# Side-chain swaps in a minibinder for a Streptomyces carrier domain-containing protein

The target is a carrier domain-containing protein from Streptomyces, possibly a single domain of it.

Target sequence: MQKNAGAEATTLPWLQTTVREVLQLAESEEVAARTLRELAATSLQTVGVQYRILRESAVQVEMSELIGDTTVAELAALIDGRRQSAA

Starting binder: MSEYEEYKKKLDEAEKEALEIVSKNKKEREQLTEFFKKLREALKNSSPSKFAPILQIGKNLVKLTKESYAAQ

Predicted complex (target, then binder):
Amino acid sequence: MQKNAGAEATTLPWLQTTVREVLQLAESEEVAARTLRELAATSLQTVGVQYRILRESAVQVEMSELIGDTTVAELAALIDGRRQSAA
Amino acid sequence: MSEYEEYKKKLDEAEKEALEIVSKNKKEREQLTEFFKKLREALKNSSPSKFAPILQIGKNLVKLTKESYAAQ
Repeated sequence: MQKNAGAEATTLPWLQTTVREVLQLAESEEVAARTLRELAATSLQTVGVQYRILRESAVQVEMSELIGDTTVAELAALIDGRRQSAA
Repeated sequence: MSEYEEYKKKLDEAEKEALEIVSKNKKEREQLTEFFKKLREALKNSSPSKFAPILQIGKNLVKLTKESYAAQ
């Protein structure tokens, strides 16, 4: 059983914070309905988000999911689905 | 050579490749070096099941960096 500081079950709040941190956006920035491309993520920032997702959730997201039309909210849903499927 | 050392070597090679692409931009070089340092720390602190995913992140950075510079 995982025990960590984040007792919350959902990925979206965490992923929004992560995206804001990696992309150096204001804490109030609305990110959920936007893609990383719309947020002007650089190549480094894009793989930085991939790294943070692997580190914090043990999920590997595909590069096409990060550079394509997937919004942050949609990405969080993908992560949640994969966490439930992964051991 | 251990599995960890094999992946660390490949990660070092990826870093070298990325740095060659951005050779003129000091800020980008510093950012790349810092990111690869984080990947090496993750490699050292992770189970072997994460070695390939961590290396793939480094390779993705090389690929995206190449694509970004080719578009300029």

All structures and outcomes here are computed predictions, and none has been checked by experiment.

## Design 1

Q: What does I57H+N60I, in the binder's third helix, do to the starting design?

A: Predicted binding is much weaker. Binder Ile57 originally lies against target Gln50, Tyr51 and Leu54, while binder Asn60 hydrogen-bonds to that glutamine. The variant cannot be placed reliably, and either swap could be responsible.

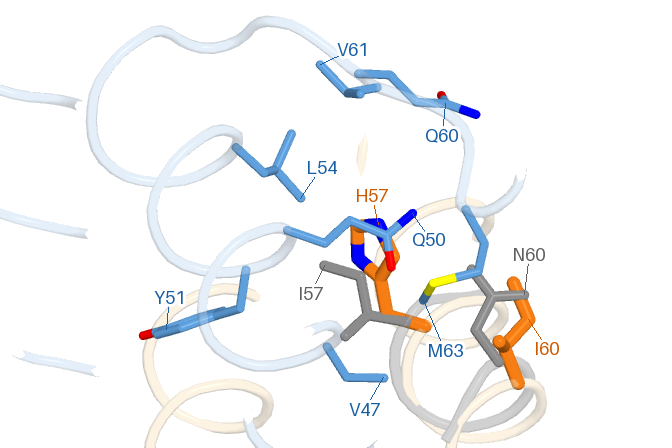
I57H+N60I near target Gln50, Tyr51, Leu54 and Met63, with old side chains gray, new ones orange and target residues blue. Here and below, any dashes link polar atoms that lie close in one sampled model; the discussion ignores those that don't recur across predictions.

## Design 2

Q: How does K50W+I57Q, on the same helix, fare?

A: The pair is predicted to be strongly deleterious, with no dependable bound arrangement. Binder Lys50 only grazes target Leu54 and Ala58, so making the well-packed Ile57 polar seems the likelier cause, though the tryptophan may contribute.

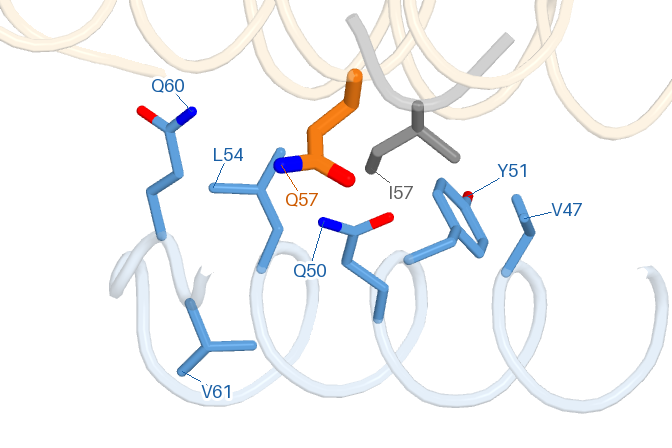
I57Q beside target Gln50, Tyr51 and Leu54.

## Design 3

Q: What happens with L61K, also in helix 3?

A: The modelled interaction gets far weaker. Binder Leu61 covers target Ser43, Leu44 and Val47, and with lysine no convincing complex emerges. Burying a charge against this largely nonpolar patch is probably costly.

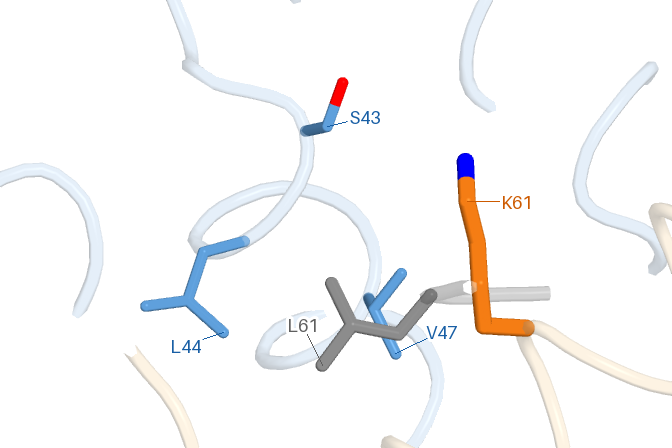
L61K with target Ser43, Leu44 and Val47.

## Design 4

Q: In helix 2, Q31M trades an amide for a thioether. What follows?

A: Much weaker predicted binding. Binder Gln31 rests on target Leu44, seemingly a good partner for methionine, yet the variant's placement is uncertain. The contacts do not explain why.

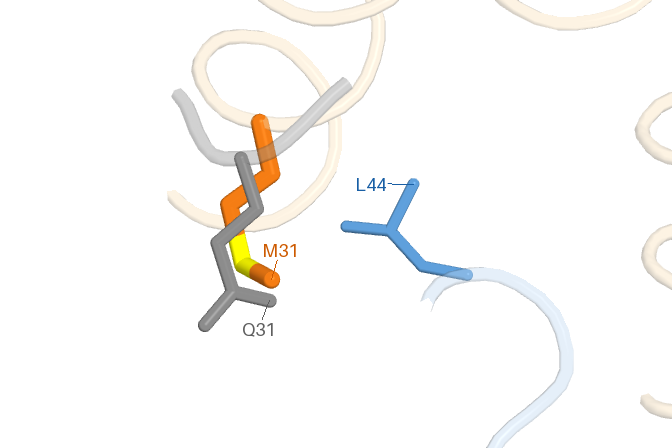
Q31M next to target Leu44.

## Design 5

Q: What is the effect of I57N+T65K in helix 3?

A: The modelled interaction weakens sharply, leaving no trustworthy placement. Binder Thr65 only brushes target Ser43, so suspicion again falls on removing Ile57's hydrocarbon from target Tyr51 and Leu54, although the swaps are not separated.

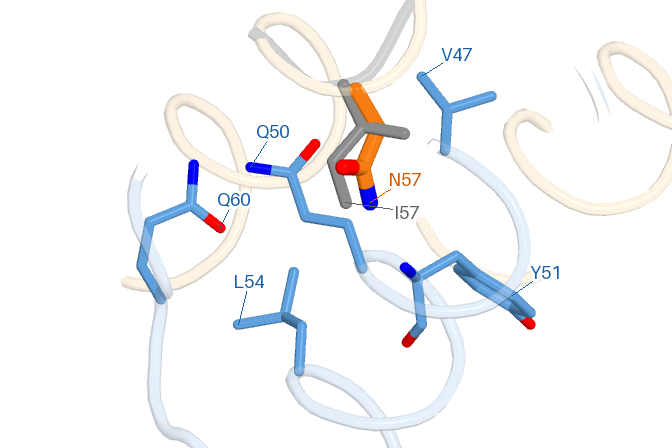
I57N, with the variant laid onto the earlier design's pose, near target Gln50, Tyr51 and Leu54.

## Design 6

Q: M1S+K50L alters the binder's N-terminus and helix 3. How does it compare?

A: Predicted binding is stronger, and this becomes the working design. Binder position 1 has no lasting target contact before or after. Binder Leu50 skims target Leu54, as the lysine did. A nonpolar residue may suit that edge, but neither swap can be credited alone.

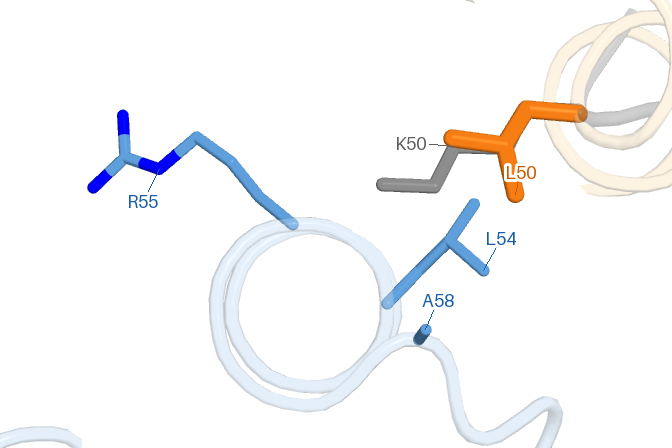
K50L near target Leu54, Arg55 and Ala58.

## Design 7

Q: What does L64E do, late in helix 3?

A: It is predicted to be deleterious. Binder Leu64 contacts target Ser43, Thr46 and Met63. Glutamate gains a hydrogen bond to Ser43 but loses Thr46, while binder Leu50 picks up target Ala58. These gains apparently do not repay replacing nonpolar packing with a charge.

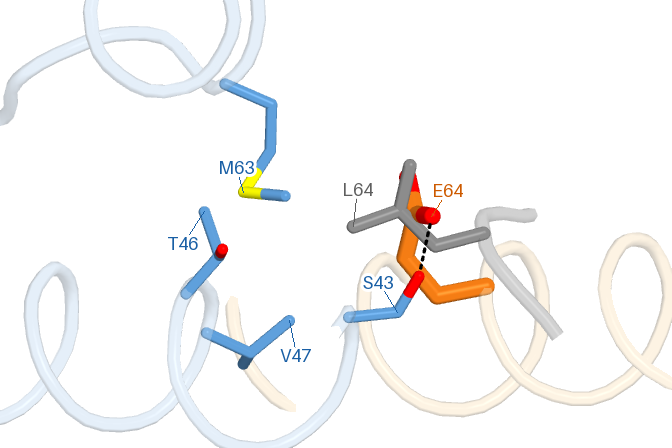
L64E among target Ser43, Thr46 and Met63.

## Design 8

Q: A42L enlarges a side chain in helix 2. What is the result?

A: The modelled interaction gets much stronger, and the swap joins the working design. Binder Ala42 scarcely reaches target Tyr51, whereas leucine settles against both Tyr51 and Arg55. Binder Lys38 now meets the tyrosine too. The longer side chain probably fills space beside the ring that a methyl group leaves empty.

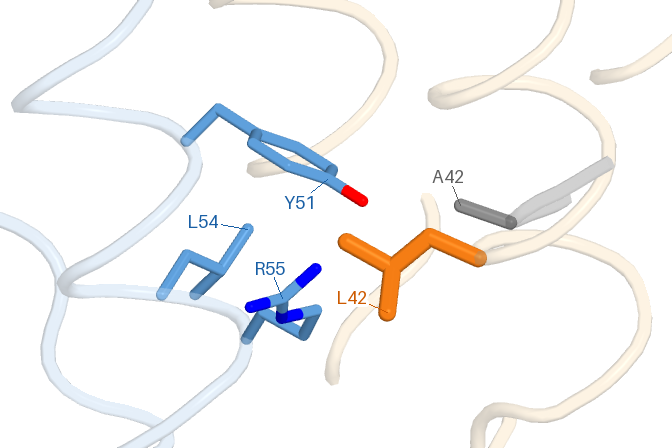
A42L with target Tyr51, Leu54 and Arg55.

## Design 9

Q: How does L42V+P53W, spanning helices 2 and 3, turn out?

A: Predicted binding falls steeply, and the binder has no reliable position. Beforehand, its Leu42 meets target Tyr51 and Arg55, and its Pro53 meets target Leu54 and Gln60. Valine may be too short, tryptophan too bulky, or both.

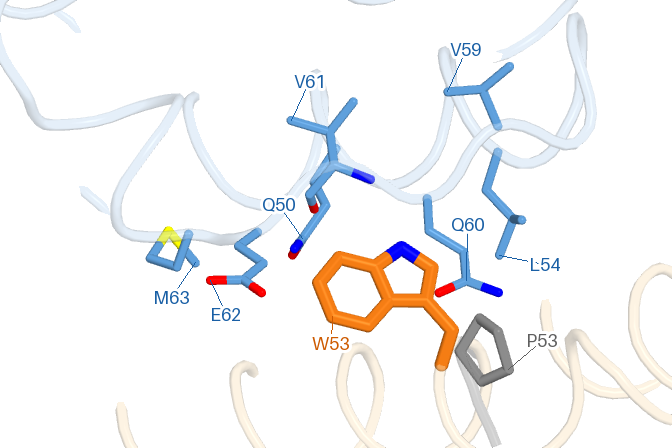
P53W near target Leu54, Gln60 and Met63.

## Design 10

Q: What comes of K9S+K38P, in helices 1 and 2?

A: The modelled interaction gets weaker. Binder position 9 stays out of the interface, and Pro38 still touches target Tyr51. However, binder Phe35, Leu61 and Leu64 lose target Tyr51, Leu44 and Met63, respectively. Proline lacks the backbone NH that helices use for hydrogen bonding and may distort helix 2, though its effect is not isolated.

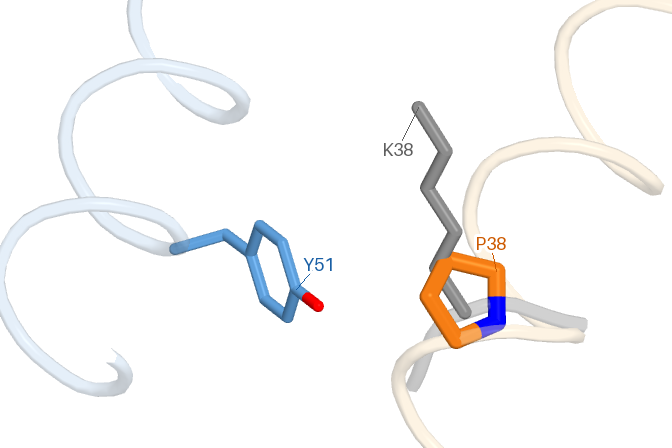
K38P beside target Tyr51.

## Design 11

Q: And K38I on its own?

A: This swap is predicted to be strongly deleterious. Isoleucine touches target Tyr51 just as lysine does, so the contacts offer no explanation. Lysine's charge, flexibility or comfort in a helix may matter.

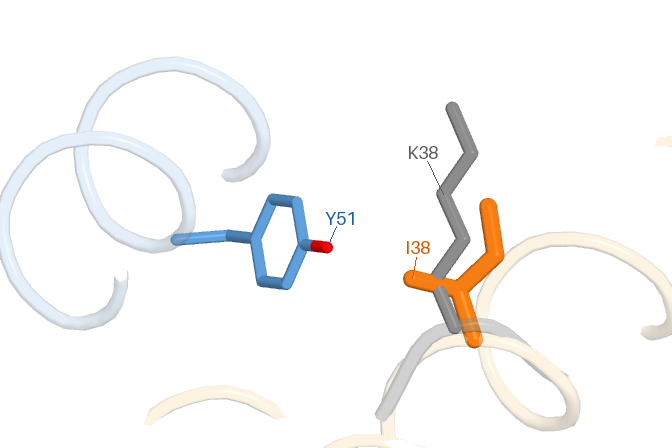
K38I beside target Tyr51.

## Design 12

Q: Q31E puts an acid in helix 2. How does the prediction respond?

A: The swap is predicted to be neutral and is not kept. Binder Glu31 preserves glutamine's contact with target Leu44. Given the methionine result, this position may prefer a polar tip on a glutamine-like shape.

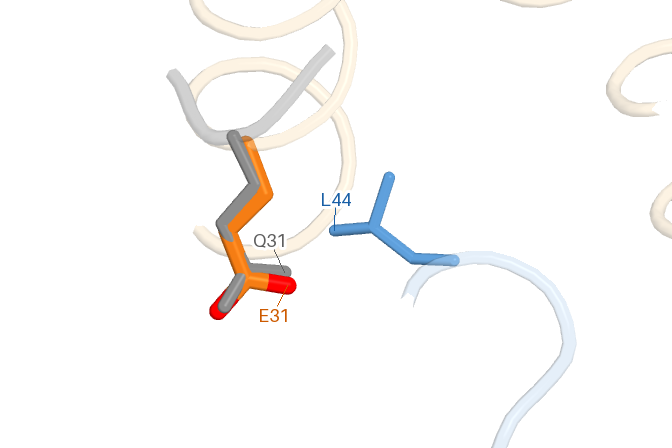
Q31E next to target Leu44.

## Design 13

Q: What happens when N60Y brings a ring into helix 3?

A: Predicted binding is weaker. Tyrosine keeps target Met63 and adds Val47, but gives up the hydrogen bond to target Gln50. Contacts form elsewhere, including a hydrogen bond from binder Gln56 to target Gln60, yet binder Gln31 and Leu61 lose target Leu44, and binder Ile57 loses target Leu54. The ring seems to shift the whole fit.

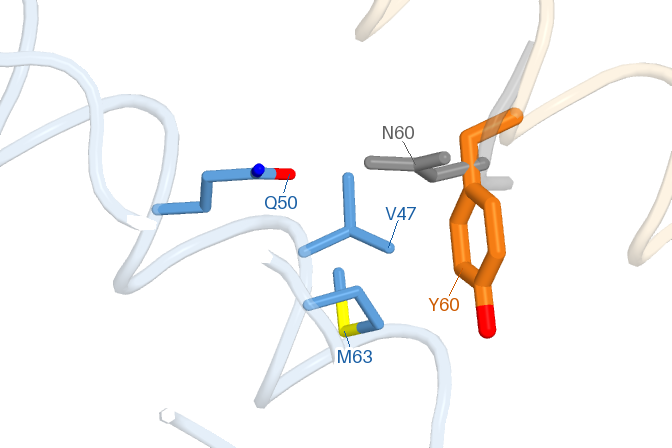
N60Y with target Val47, Gln50 and Met63.

## Design 14

Q: What happens when L32F brings a ring into helix 2?

A: It is predicted to be beneficial and enters the working design. Binder Leu32 makes no consistent target contact, but phenylalanine reaches target Leu44, plausibly extending the nonpolar interface. Binder Pro53 also gains a backbone hydrogen bond to target Gln60, while binder Lys63 and Leu64 gain target Met63 and Ile67, respectively.

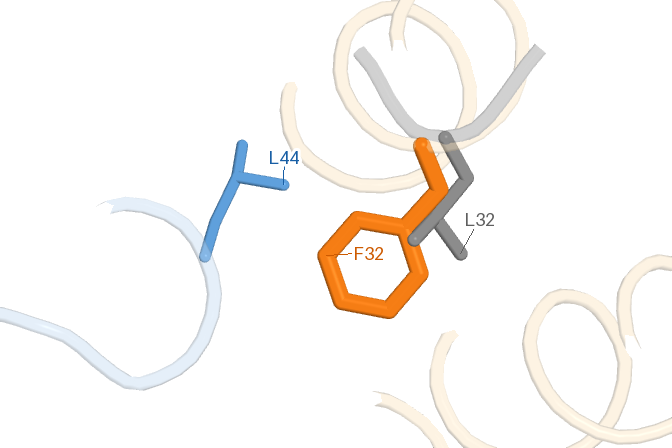
L32F next to target Leu44.

## Design 15

Q: I54V trims one carbon from a helix 3 side chain. What does that do?

A: Predicted binding is about the same, so binder Ile54 stays. Both side chains only graze target Leu54, which may explain the tolerance. A new contact between that leucine and binder Leu42 brings no evident advantage.

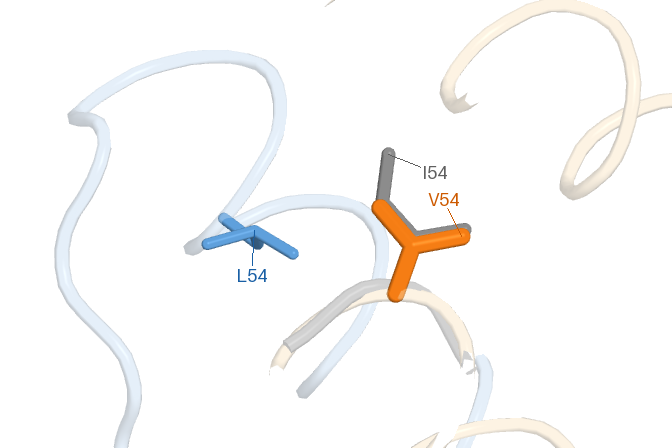
I54V near target Leu54.

## Design 16

Q: How does the working design take L61Y?

A: The modelled interaction gets weaker. Tyrosine retains leucine's contacts with target Ser43, Leu44 and Val47. However, binder Phe32 loses target Leu44, binder Leu39 loses target Tyr51, and binder Pro53's hydrogen bond disappears. The larger, more polar side chain may nudge the surfaces apart.

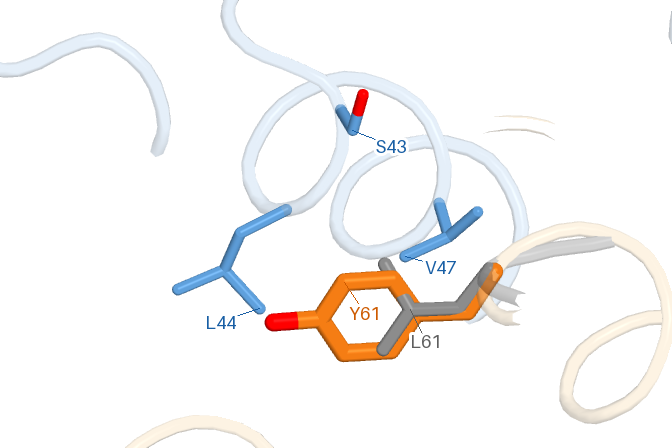
L61Y with target Ser43, Leu44 and Val47.

## Design 17

Q: What does I57S do as a single swap?

A: It is predicted to be deleterious. Serine hydrogen-bonds to target Gln50 but abandons isoleucine's packing against Gln50, Tyr51 and Leu54. Binder Leu50 gains target Ala58, while binder Phe35 loses target Gly48 and binder Pro53 loses its hydrogen bond. This isolated change suggests that nonpolar bulk matters at position 57, in line with the earlier paired swaps.

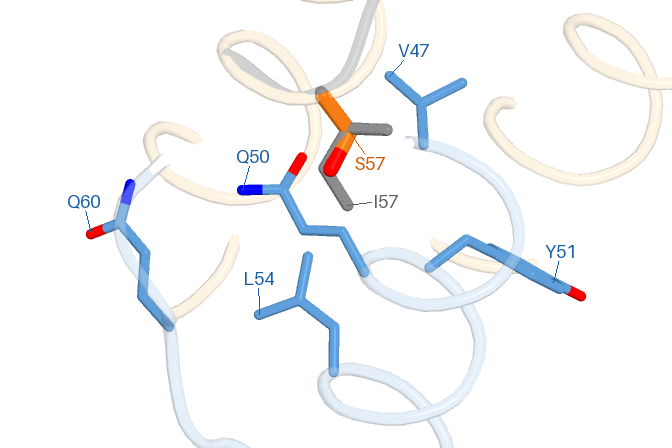
I57S beside target Gln50, Tyr51 and Leu54.

## Design 18

Q: F35Y adds a hydroxyl to a ring in helix 2. What is the outcome?

A: Predicted binding is far weaker. Binder Phe35 spans target Leu44, Val47, Gly48 and Tyr51. Tyrosine keeps the first two and hydrogen-bonds to Val47's backbone, but loses Gly48 and Tyr51. Binder Pro53's hydrogen bond also goes. Glycine lets a ring lie close to a helix, and accommodating the hydroxyl probably pulls the ring out of that seat.

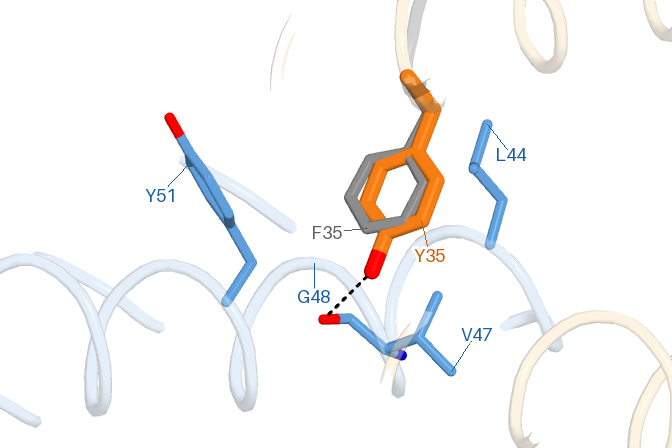
F35Y among target Leu44, Val47, Gly48 and Tyr51.

## What this target wants

The best design carries M1S+L32F+A42L+K50L, and its predicted binding is much stronger than the starting design's.

Final sequence: SSEYEEYKKKLDEAEKEALEIVSKNKKEREQFTEFFKKLRELLKNSSPSLFAPILQIGKNLVKLTKESYAAQ

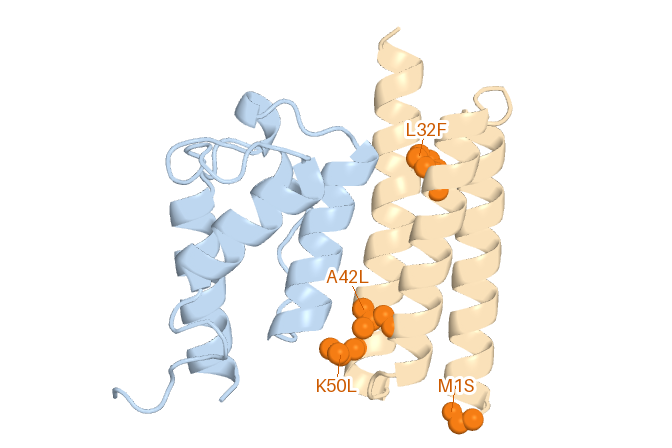
The final complex, with the target pale blue, the binder pale orange and side chains that differ from the start as orange spheres.

The predictions favor close nonpolar coverage of the target's helical stretch from Ser43 to Arg55. On binder helix 2, that means Phe32 against target Leu44, Phe35 over target Gly48, and Leu39 and Leu42 around target Tyr51. On binder helix 3, they favor aliphatic side chains at Ile57, Leu61 and Leu64, with compact Pro53 retained beside target Leu54 and Gln60.

They also favor some polar binder residues: Asn60 for its hydrogen bond to target Gln50, lysine at 38, and glutamine or glutamate at 31. They disfavor polar or charged replacements at 57, 61 and 64, and tyrosine at 35, 60 or 61. In these models, a new hydrogen bond does not make up for the packing it displaces.